Engineer: The target is a bacterial N-acetylneuraminate synthase: MFRRGQKTYVIAEIGANHNGDMELARKMIRTAKDCGSDAVKFQSWDTGIFSRTVYEENTFLKDDYRDRDDYTLKEIVAEFAVTEAELTALKSYCDEVGIGFASTPFEPEQVDALVRIGAPFIKVASMDLTNDYLLRHIGRTGLPVLLSTGLGTLAEIDDAVRVLEGTGNRNIVILHCVSLYPPDDSQVNLNNIDMLAEAYDYPIGYSDHTIGTEISLAAMAKGACVLEKHFTLDKDMFGWDHKVSANPEEMAAIGQGRDRIFAALGSKRRTVAPEEEEKKKAFRRSVVSQRDIAAGEIIDAEAITYRRPGTGIPPNLAHLVIGATATKAIRADSLIDWHDIDPSDA

The starting minibinder is: MLKARAEALGEYFDVLLEEGEEDGRPTYKYISLIAKSLKNRRVVSVRYDNGMAVIDIQANKPVKLVIINENGELKVVVRVEGRSRLAKLTPA

Modelled complex:
């Protein structure tokens, strides 16, 4: 499904930005399609992913992005959670619209649900990079696995790849990822795309948490075969990710930029376009006489200069003119012709 | 100077590296390969790219070493016949 050198596959990460509203989710699916995305992605989580004891005894996740401190993380997750029935309906709507459907699972049961729904690939969140139990379950599906590497050391990445390979699944895409929302530009390190491509035989992608479009587009030029970008209809909406998500204008710029960059990358073969060859006549320079040159005169460097058009002797061959004998008189400001000189150099 | 044994995929490589610094970050530059188990092993190319060293080795099969600085630590990924593994490193 994914390979090195392909046109970048663009995933609009809706995540929980639907705020539990299925009409909003449908609108987001349609908008992502119109913006040129190849797939939308949801998150299949529920409140069961949290240690109840730890989170009830700790308040470090009170921030709700909108200056509301009366919501707990558990309450927001319960409100934004999506059932298997809802995900099935969203998949059917994606099929109707003609866009890919995906979701990030966090439990084995959710992986099984995505297989039943017919998801084309499974995304592994950065938070689960070290979750060998879930990774083995995902690998056993035989589906393509998009492996996010945020928070991860090279050892953790290598271990995750080994766990997936141990299931017999070698259909892996490794996504460079920095799990800060947003990262500083100096923390992005897009050259890790190149490093991962040298270290592993798998296609490399990029999961972008920067604000704006430029870093996403740069990752494509670095050879990212998959780009994941958080998507919202309105950056000011209540919820977790809206402020760092691309709005429709930005998402459209990413989709259009994907197509333009792929076309512009082209090949390593060097060519000069026919249109450029024709411009040489007007834009290049020729060796011209700077003064009158008498018949029989030996042409010195002071007797020539370099002027347009490029229809005469090119300047990089001037060494064959300097020291040559003029076979006839040459008027100032004239193109020097090979027939008007006898070469000096044996 | 740092001597290390990189072991992965049933192979091992003793490498000699120069420790250094680039833009305030520790880095490693390849000096030589001291291979114990393979005769006539030959380094074909060494390339340095933004804190990464890539060494291509001609032997009975193509081998690539990708040498990386991660938070001041030496990391070596060994690639053999389309397989990759982060090497176990020991002092050589």
């Amino acid at each position: 499904m994914f390979r090195r050198g392909q046109k970048t596959y663009v995933i609009a990460e809706i995540g929980a930005n639907h705020n539990g509203d299925m009409e909003l989710a449908r609108k987001m699916i349609r908008t992502a399609k119109d913006c040129g995305s190849d797939a939308v992605k949801f998150q299949s989580w529920d409140t069961g992913i949290f240690s109840r004891t730890v989170y009830e005894e700790n308040t470090f996740l009170k921030d709700d992005y909108r200056d509301r401190d009366d919501y707990t993380l558990k309450e927001i997750v319960a409100e934004f959670a999506v059932t298997e029935a809802e995900l099935t309906a969203l998949k059917s709507y994606c099929d109707e619209v003609g866009i890919g459907f995906a979701s990030t699972p966090f439990e084995p049961e959710q992986v099984d649900a995505l297989v039943r729904i017919g998801a084309p690939f499974i995304k592994v969140a950065s938070m689960d990079l070290t979750n060998d139990y879930l990774l083995r379950h995902i690998g056993r599906t035989g589906l393509p696995v998009l492996l996010s590497t945020g928070l991860g050391t090279l050892a953790e990445i290598d271990d995750a790849v080994r766990v997936l390979e141990g299931t017999g699944n070698r259909n892996i895409v490794i996504l460079h990822c920095v799990s800060l929302y947003p990262p500083d530009d100096s923390q992005v390190n897009l050259n890790n795309i190149d490093m991962l491509a040298e270290a592993y035989d798998y296609p490399i992608g990029y999961s972008d948490h920067t604000i704006g479009t430029e870093i996403s587009l740069a990752a494509m030029a670095k050879g990212a075969c998959v780009l994941e970008k958080h998507f919202t209809l309105d950056k000011d909406m209540f919820g977790w990710d809206h402020k760092v998500s691309a709005n429709p204008e930005e998402m459209a710029a990413i989709g259009q930029g994907r197509d333009r960059i792929f076309a512009a990358l082209g090949s390593k073969r060097r060519t000069v376009a026919p249109e450029e060859e024709e411009k040489k006549k007007a834009f290049r320079r020729s060796v011209v006489s700077q003064r009158d040159i008498a018949a029989g005169e030996i042409i010195d460097a002071e007797a020539i200069t370099y002027r347009r058009p490029g229809t005469g002797i090119p300047p990089n061959l001037a060494h064959l003119v300097i020291g040559a004998t003029a076979t006839k008189a040459i008027r100032a400001d004239s193109l020097i012709d090979w027939h008007d000189i006898d070469p000096s150099d044996a | 100077m740092l001597k290390a044994r990189a072991e992965a995929l049933g192979e091992y490589f003793d490498v000699l590296l120069e420790e250094g610094e680039e833009d305030g970050r520790p880095t490693y530059k390849y000096i030589s390969l001291i291979a114990k188990s393979l005769k006539n092993r030959r380094v074909v190319s060494v390339r340095y790219d933004n804190g990464m060293a890539v060494i291509d080795i001609q032997a009975n099969k193509p081998v690539k070493l990708v040498i990386i600085n991660e938070n001041g630590e030496l990391k070596v990924v060994v690639r053999v016949e389309g397989r990759s593994r982060l090497a176990k490193l020991t002092p050589a």

Analyst: All structures and binding changes here are computed predictions, not laboratory measurements.

Engineer: The first step is R47H with V54K. The binder's Arg47 forms a salt bridge with the target's Glu198, which Val54 also touches.

Analyst: Predicted binding is much weaker. Lys54 bridges to Glu198, but His47 has no steady contact. The new charge pair may be a poor substitute for the old one. The starting design remains the reference.

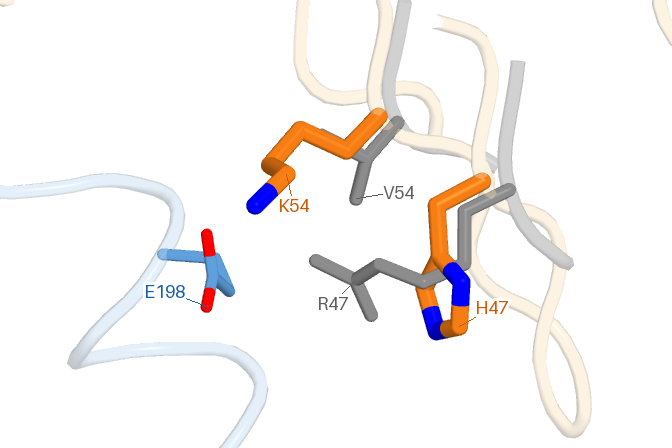
V54K and R47H near Glu198, with old side chains gray, new ones orange and target residues blue. In every panel, a dashed line is a polar contact in that particular model; only those that persist from model to model count as bonds in the text.

Engineer: What about K64E, E70S and L86E? Lys64 pairs with the target's Glu198, Glu70 hydrogen-bonds to its Leu154 backbone, and Leu86 lies against its Leu154, Ala155 and Asp158.

Analyst: They come out far behind in the prediction, with no reliable placement of the binder. Putting glutamates beside Glu198 and Asp158 probably causes repulsion.

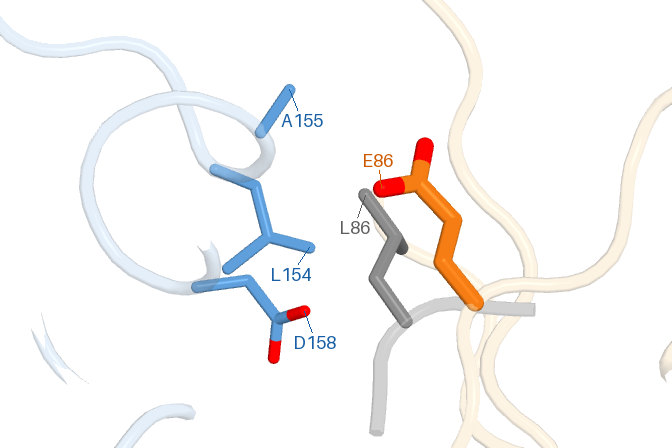
L86E overlaid on the reference pose, with Leu154, Ala155 and Asp158.

Engineer: Next are R47N, I68F and L86Y, changing the Glu198 bridge, Ile68's contact with the target's Met195, and Leu86 again.

Analyst: This is expected to be a much weaker binder, and its position is uncertain. Asparagine cannot form a salt bridge, and the two rings may crowd the interface.

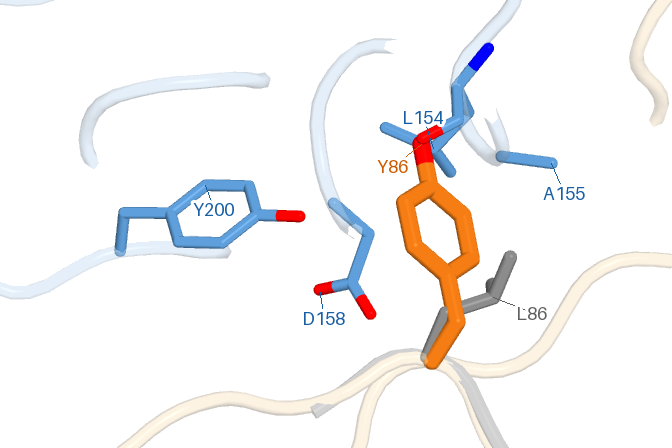
L86Y overlaid on the reference pose, with Leu154, Ala155, Asp158 and Tyr200.

Engineer: And R79G with L86G? Arg79 bridges to the target's Asp201 and hydrogen-bonds to its Glu198 backbone, while Leu86 covers the Leu154 patch.

Analyst: The pair is predicted to be severely damaging, leaving no dependable pose. Glycine removes both side chains and may also loosen their strands.

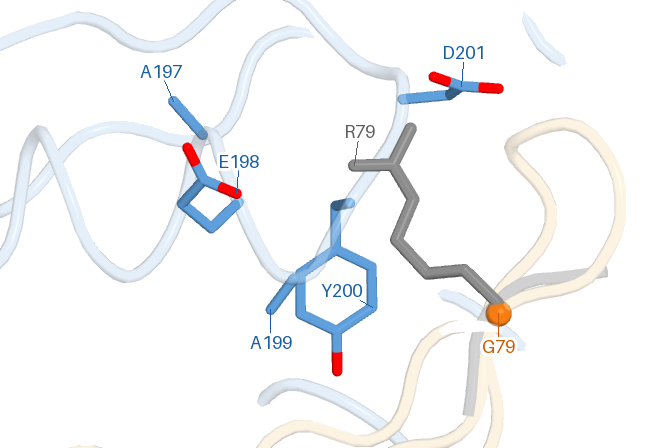
R79G overlaid on the reference pose, with target residues Ala197 to Asp201.

Engineer: How do V66R and I68V fare? On one binder strand, Val66 touches the target's Glu198 and Ala199, and Ile68 its Met195.

Analyst: Predicted binding drops sharply, and no clear pose emerges. Arginine could complement Glu198 in charge, but may be too large for this spot.

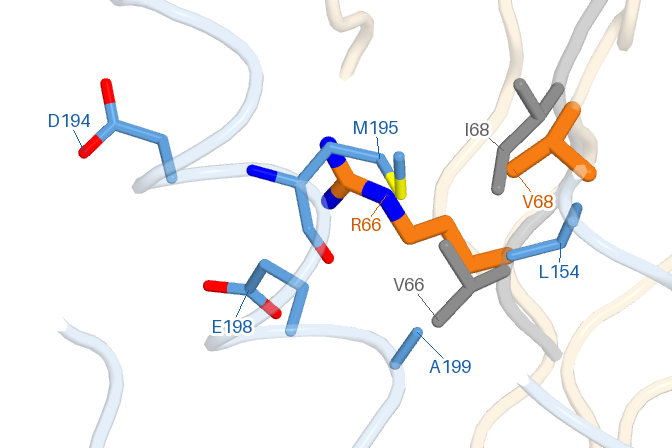
V66R and I68V overlaid on the reference pose, with Met195, Glu198 and Ala199.

Engineer: Take E70K, R79W and S84I. The originals hydrogen-bond to the target's backbone at Leu154, Glu198 and Ala199, respectively.

Analyst: The variant falls far behind in the prediction and has no trustworthy pose. Isoleucine lacks serine's hydroxyl and tryptophan cannot pair with Asp201, so lost polar anchors are a plausible cause.

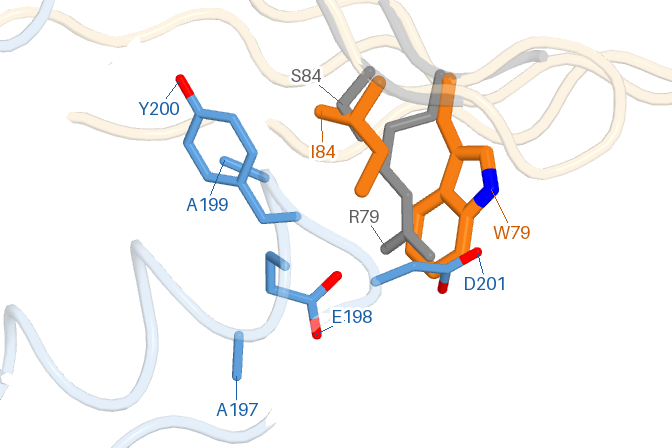
R79W and S84I overlaid on the reference pose, with target residues Ala197 to Asp201.

Engineer: What of M52V, R79F and S84Q? Met52 rests on the target's Met195 and Glu198, while Arg79 and Ser84 hold the stretch from Glu198 to Asp201.

Analyst: A much weaker binder is expected, again without a settled position. The charge at 79 disappears, valine has less reach, and glutamine may overshoot serine's partner. Any could contribute.

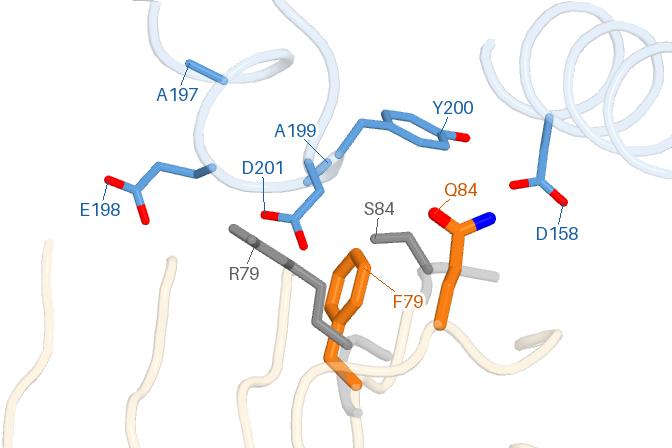
R79F and S84Q overlaid on the reference pose, with Asp158 and Ala197 to Asp201 of the target.

Engineer: Now V66L, V77M and R79K. Both valines touch the target's Ala199, and Arg79 bridges to Asp201.

Analyst: These are predicted to be tolerated, with about the same binding, so the reference stays. Leu66 keeps valine's contacts and Met77 also reaches the target's Tyr200. Lys79 retains the salt bridge and backbone hydrogen bond, suggesting that a long, positive side chain is what this position needs.

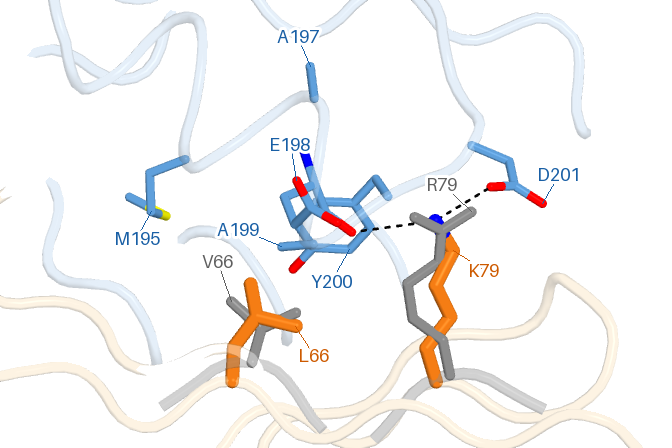
R79K and V66L, with Glu198, Ala199 and Asp201.

Engineer: Then K75F with R83Y? Lys75 touches the target's Leu154, and Arg83 has no lasting contact.

Analyst: This comes out ahead in the prediction and becomes the reference. Phe75 meets Leu154, Tyr83 settles against the target's Glu165 and Arg170, and Ile68 also reaches Leu154. Arg79 adds a hydrogen bond to the target's Ala197 backbone, though it nears the like-charged Arg4. A nonpolar ring probably suits leucine better, and tyrosine extends the interface, but their contributions cannot be separated.

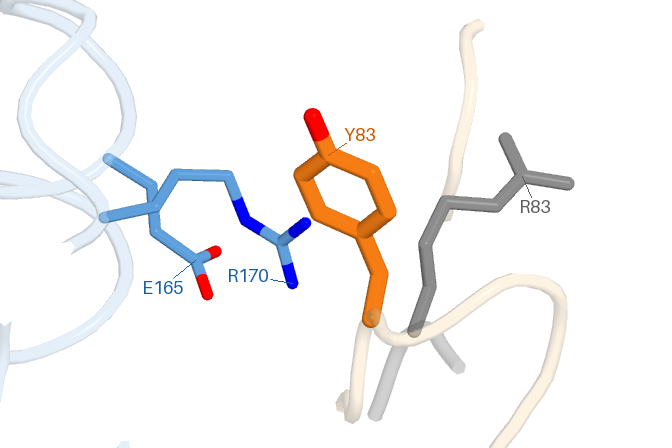
R83Y, with Glu165 and Arg170.

Engineer: On that design, consider R41P, N50A and I68T. Arg41 sits in a loop without steady target contact, Asn50 grazes the target's Asn191, and Ile68 touches Leu154 and Met195.

Analyst: Predicted binding is stronger, and all three join the reference. Pro41 makes no steady contact, Ala50 still grazes Asn191, and Thr68 keeps only Met195. The binder's Arg85 switches its salt bridge from Glu165 to Asp158, and Arg79 hydrogen-bonds to Tyr200's backbone, although the binder's Asp49 approaches the target's like-charged Asp194. The mutated residues' contacts don't explain the gain, which may reflect a subtle reseating.

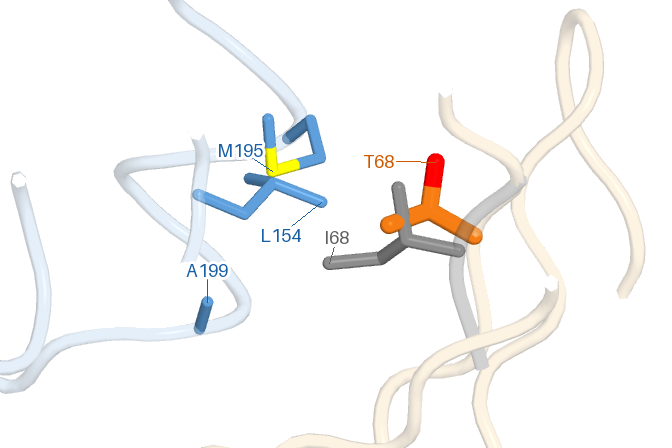
I68T, with Leu154, Met195 and Ala199.

Engineer: What do Y30L and V77T do? Tyr30 has no regular target contact, and Val77 touches Ala199.

Analyst: The prediction is essentially unchanged, and neither is kept. Leu30 makes no steady contact either. Thr77 still touches Ala199, presumably because it resembles valine in shape.

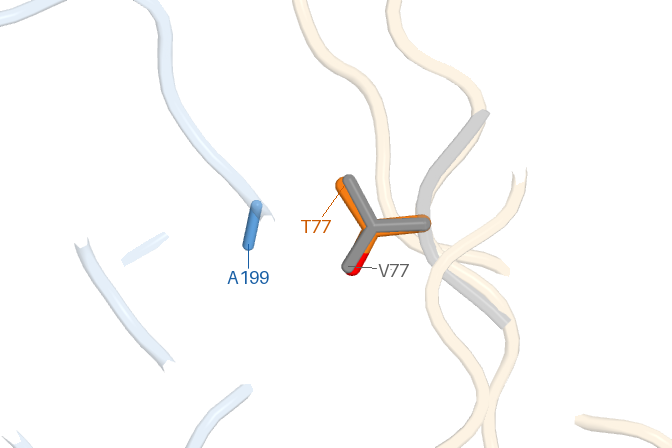
V77T, with Ala199.

Engineer: Next come V54E, V77L and R85M. The valines touch the target's Glu198 and Ala199, respectively, and Arg85 pairs with its Asp158.

Analyst: Predicted binding is far weaker, with no convincing pose. Glu54 would face another negative charge and Met85 cannot form a salt bridge, both plausible costs on this acidic surface.

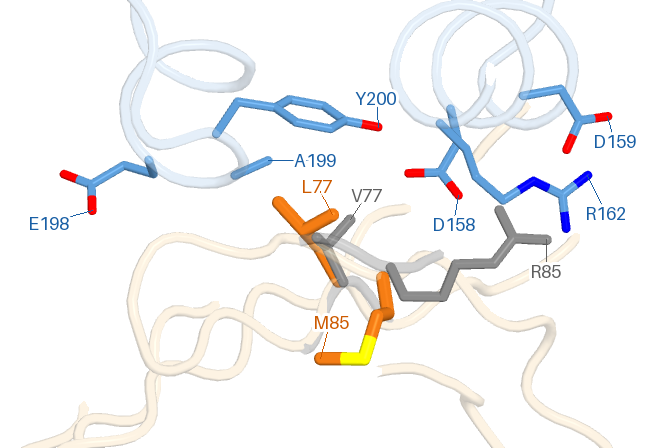
R85M and V77L overlaid on the reference pose, with Asp158, Arg162 and Ala199.

Engineer: And V54Y, V66I and R85H? Both valines contact the target's Glu198, and Arg85 lies against its Asp158 and Arg162.

Analyst: The set is predicted to be very damaging, and the binder's placement is unclear. Histidine is shorter than arginine and mostly neutral, so the Asp158 bridge probably goes. Tyr54 may also be too bulky.

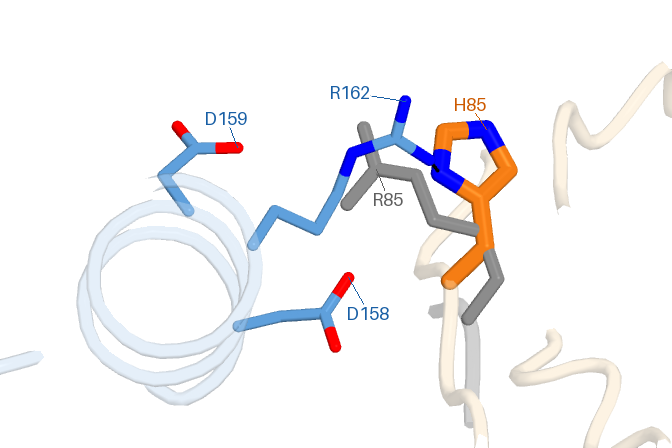
R85H, with Asp158, Asp159 and Arg162.

Engineer: How about K64L and V77I? Lys64 bridges to the target's Glu198, and Val77 meets Ala199.

Analyst: A weaker binder is expected. Leu64 only brushes Glu198, while Ile77 keeps its contact. Arg85 regains its Glu165 bridge, but Arg79 loses the hydrogen bond to Tyr200. The missing charge at 64 seems the likelier cause.

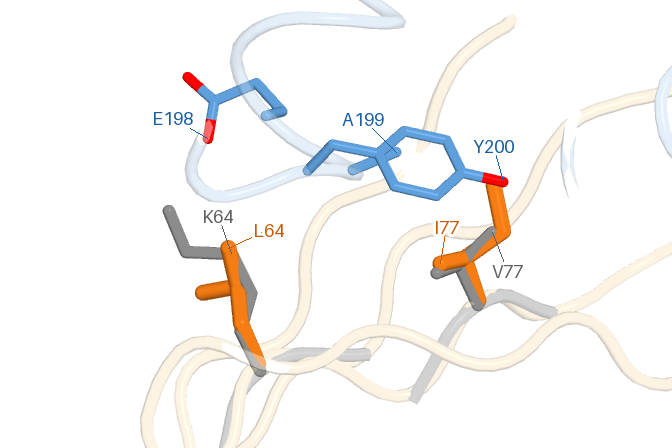
V77I and K64L, with Glu198, Ala199 and Tyr200.

Engineer: Consider F75L, Y83N and R85Y. Phe75 touches the target's Leu154, Tyr83 its Glu165 and Arg170, and Arg85 bridges to its Asp158.

Analyst: They come out far behind in the prediction. Leu75 keeps Leu154 and Asn83 hydrogen-bonds to Arg170, but Tyr85 merely skims Arg162. The binder also loses Glu70's packing against Leu154 and Leu86's backbone hydrogen bond to Asp158. Without the Arg85 bridge and the ring at 83, this edge may loosen.

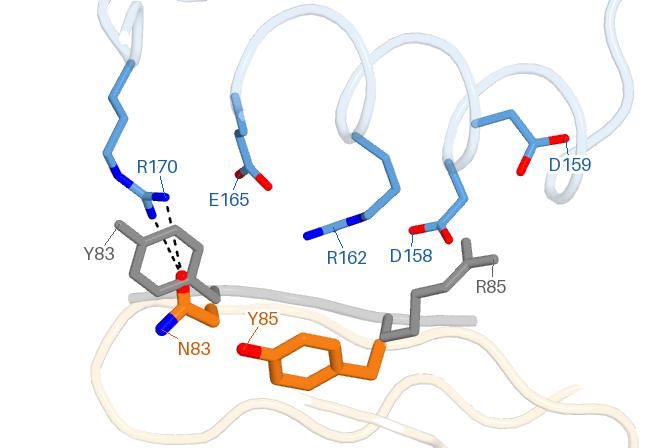
R85Y and Y83N, with Asp158, Arg162, Glu165 and Arg170.

Engineer: What about A8L, V66L and V77M? Ala8 has no steady target contact, both valines touch Ala199, and Val66 also meets Glu198.

Analyst: Predicted binding is weaker. Leu66 keeps its contacts and Met77 adds Leu154 and Tyr200, but Val54 loses Glu198 and Thr68 loses Met195. The larger pair may displace its neighbors. It was tolerated earlier alongside R79K, though, so the changed background or Leu8, which makes no steady contact, could matter.

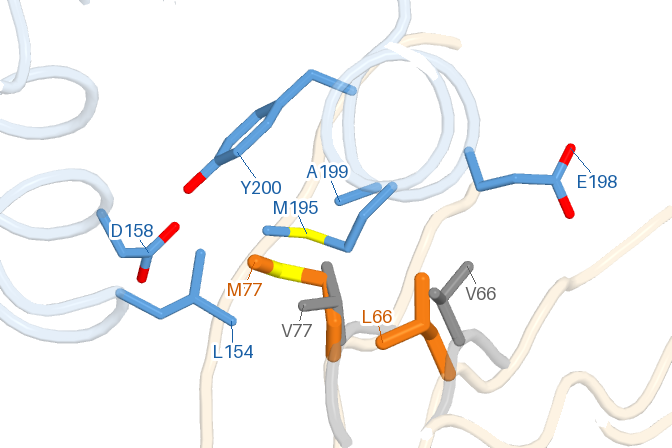
V66L and V77M, with Leu154, Glu198, Ala199 and Tyr200.

Engineer: Which design is best overall?

Analyst: The one carrying R41P, N50A, I68T, K75F and R83Y, with a confidently modelled interface and much stronger predicted binding than the start: MLKARAEALGEYFDVLLEEGEEDGRPTYKYISLIAKSLKNPRVVSVRYDAGMAVIDIQANKPVKLVITNENGELFVVVRVEGYSRLAKLTPA

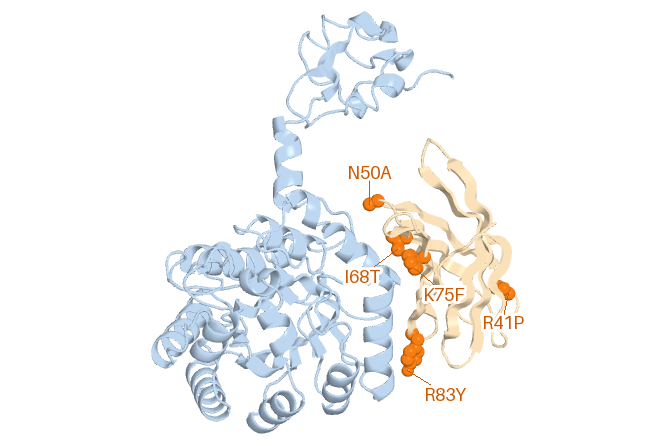
The final complex, with the target pale blue, the binder pale orange and side chains that differ from the start as orange spheres.

Engineer: So what does this target want from a binder?

Analyst: The predictions favor positive side chains facing its acidic residues: Arg47 and Lys64 at Glu198, arginine or lysine at 79 for Asp201, and Arg85 at Asp158. They favor nonpolar cover from Phe75 and Leu86 on the target's Leu154 and Met52 on its Met195, with Tyr83 against its Glu165 and Arg170. Compact residues suit binder positions 54, 66, 68 and 77, though 66 and 77 allow some variation, while Glu70 and Ser84 hydrogen-bond to the target's backbone.

The predictions argue against removing those positive charges, placing acids near Glu198 or Asp158, or putting bulky rings at 54, 68, 79 or 86. Since every step combines mutations, each single-position preference is an inference.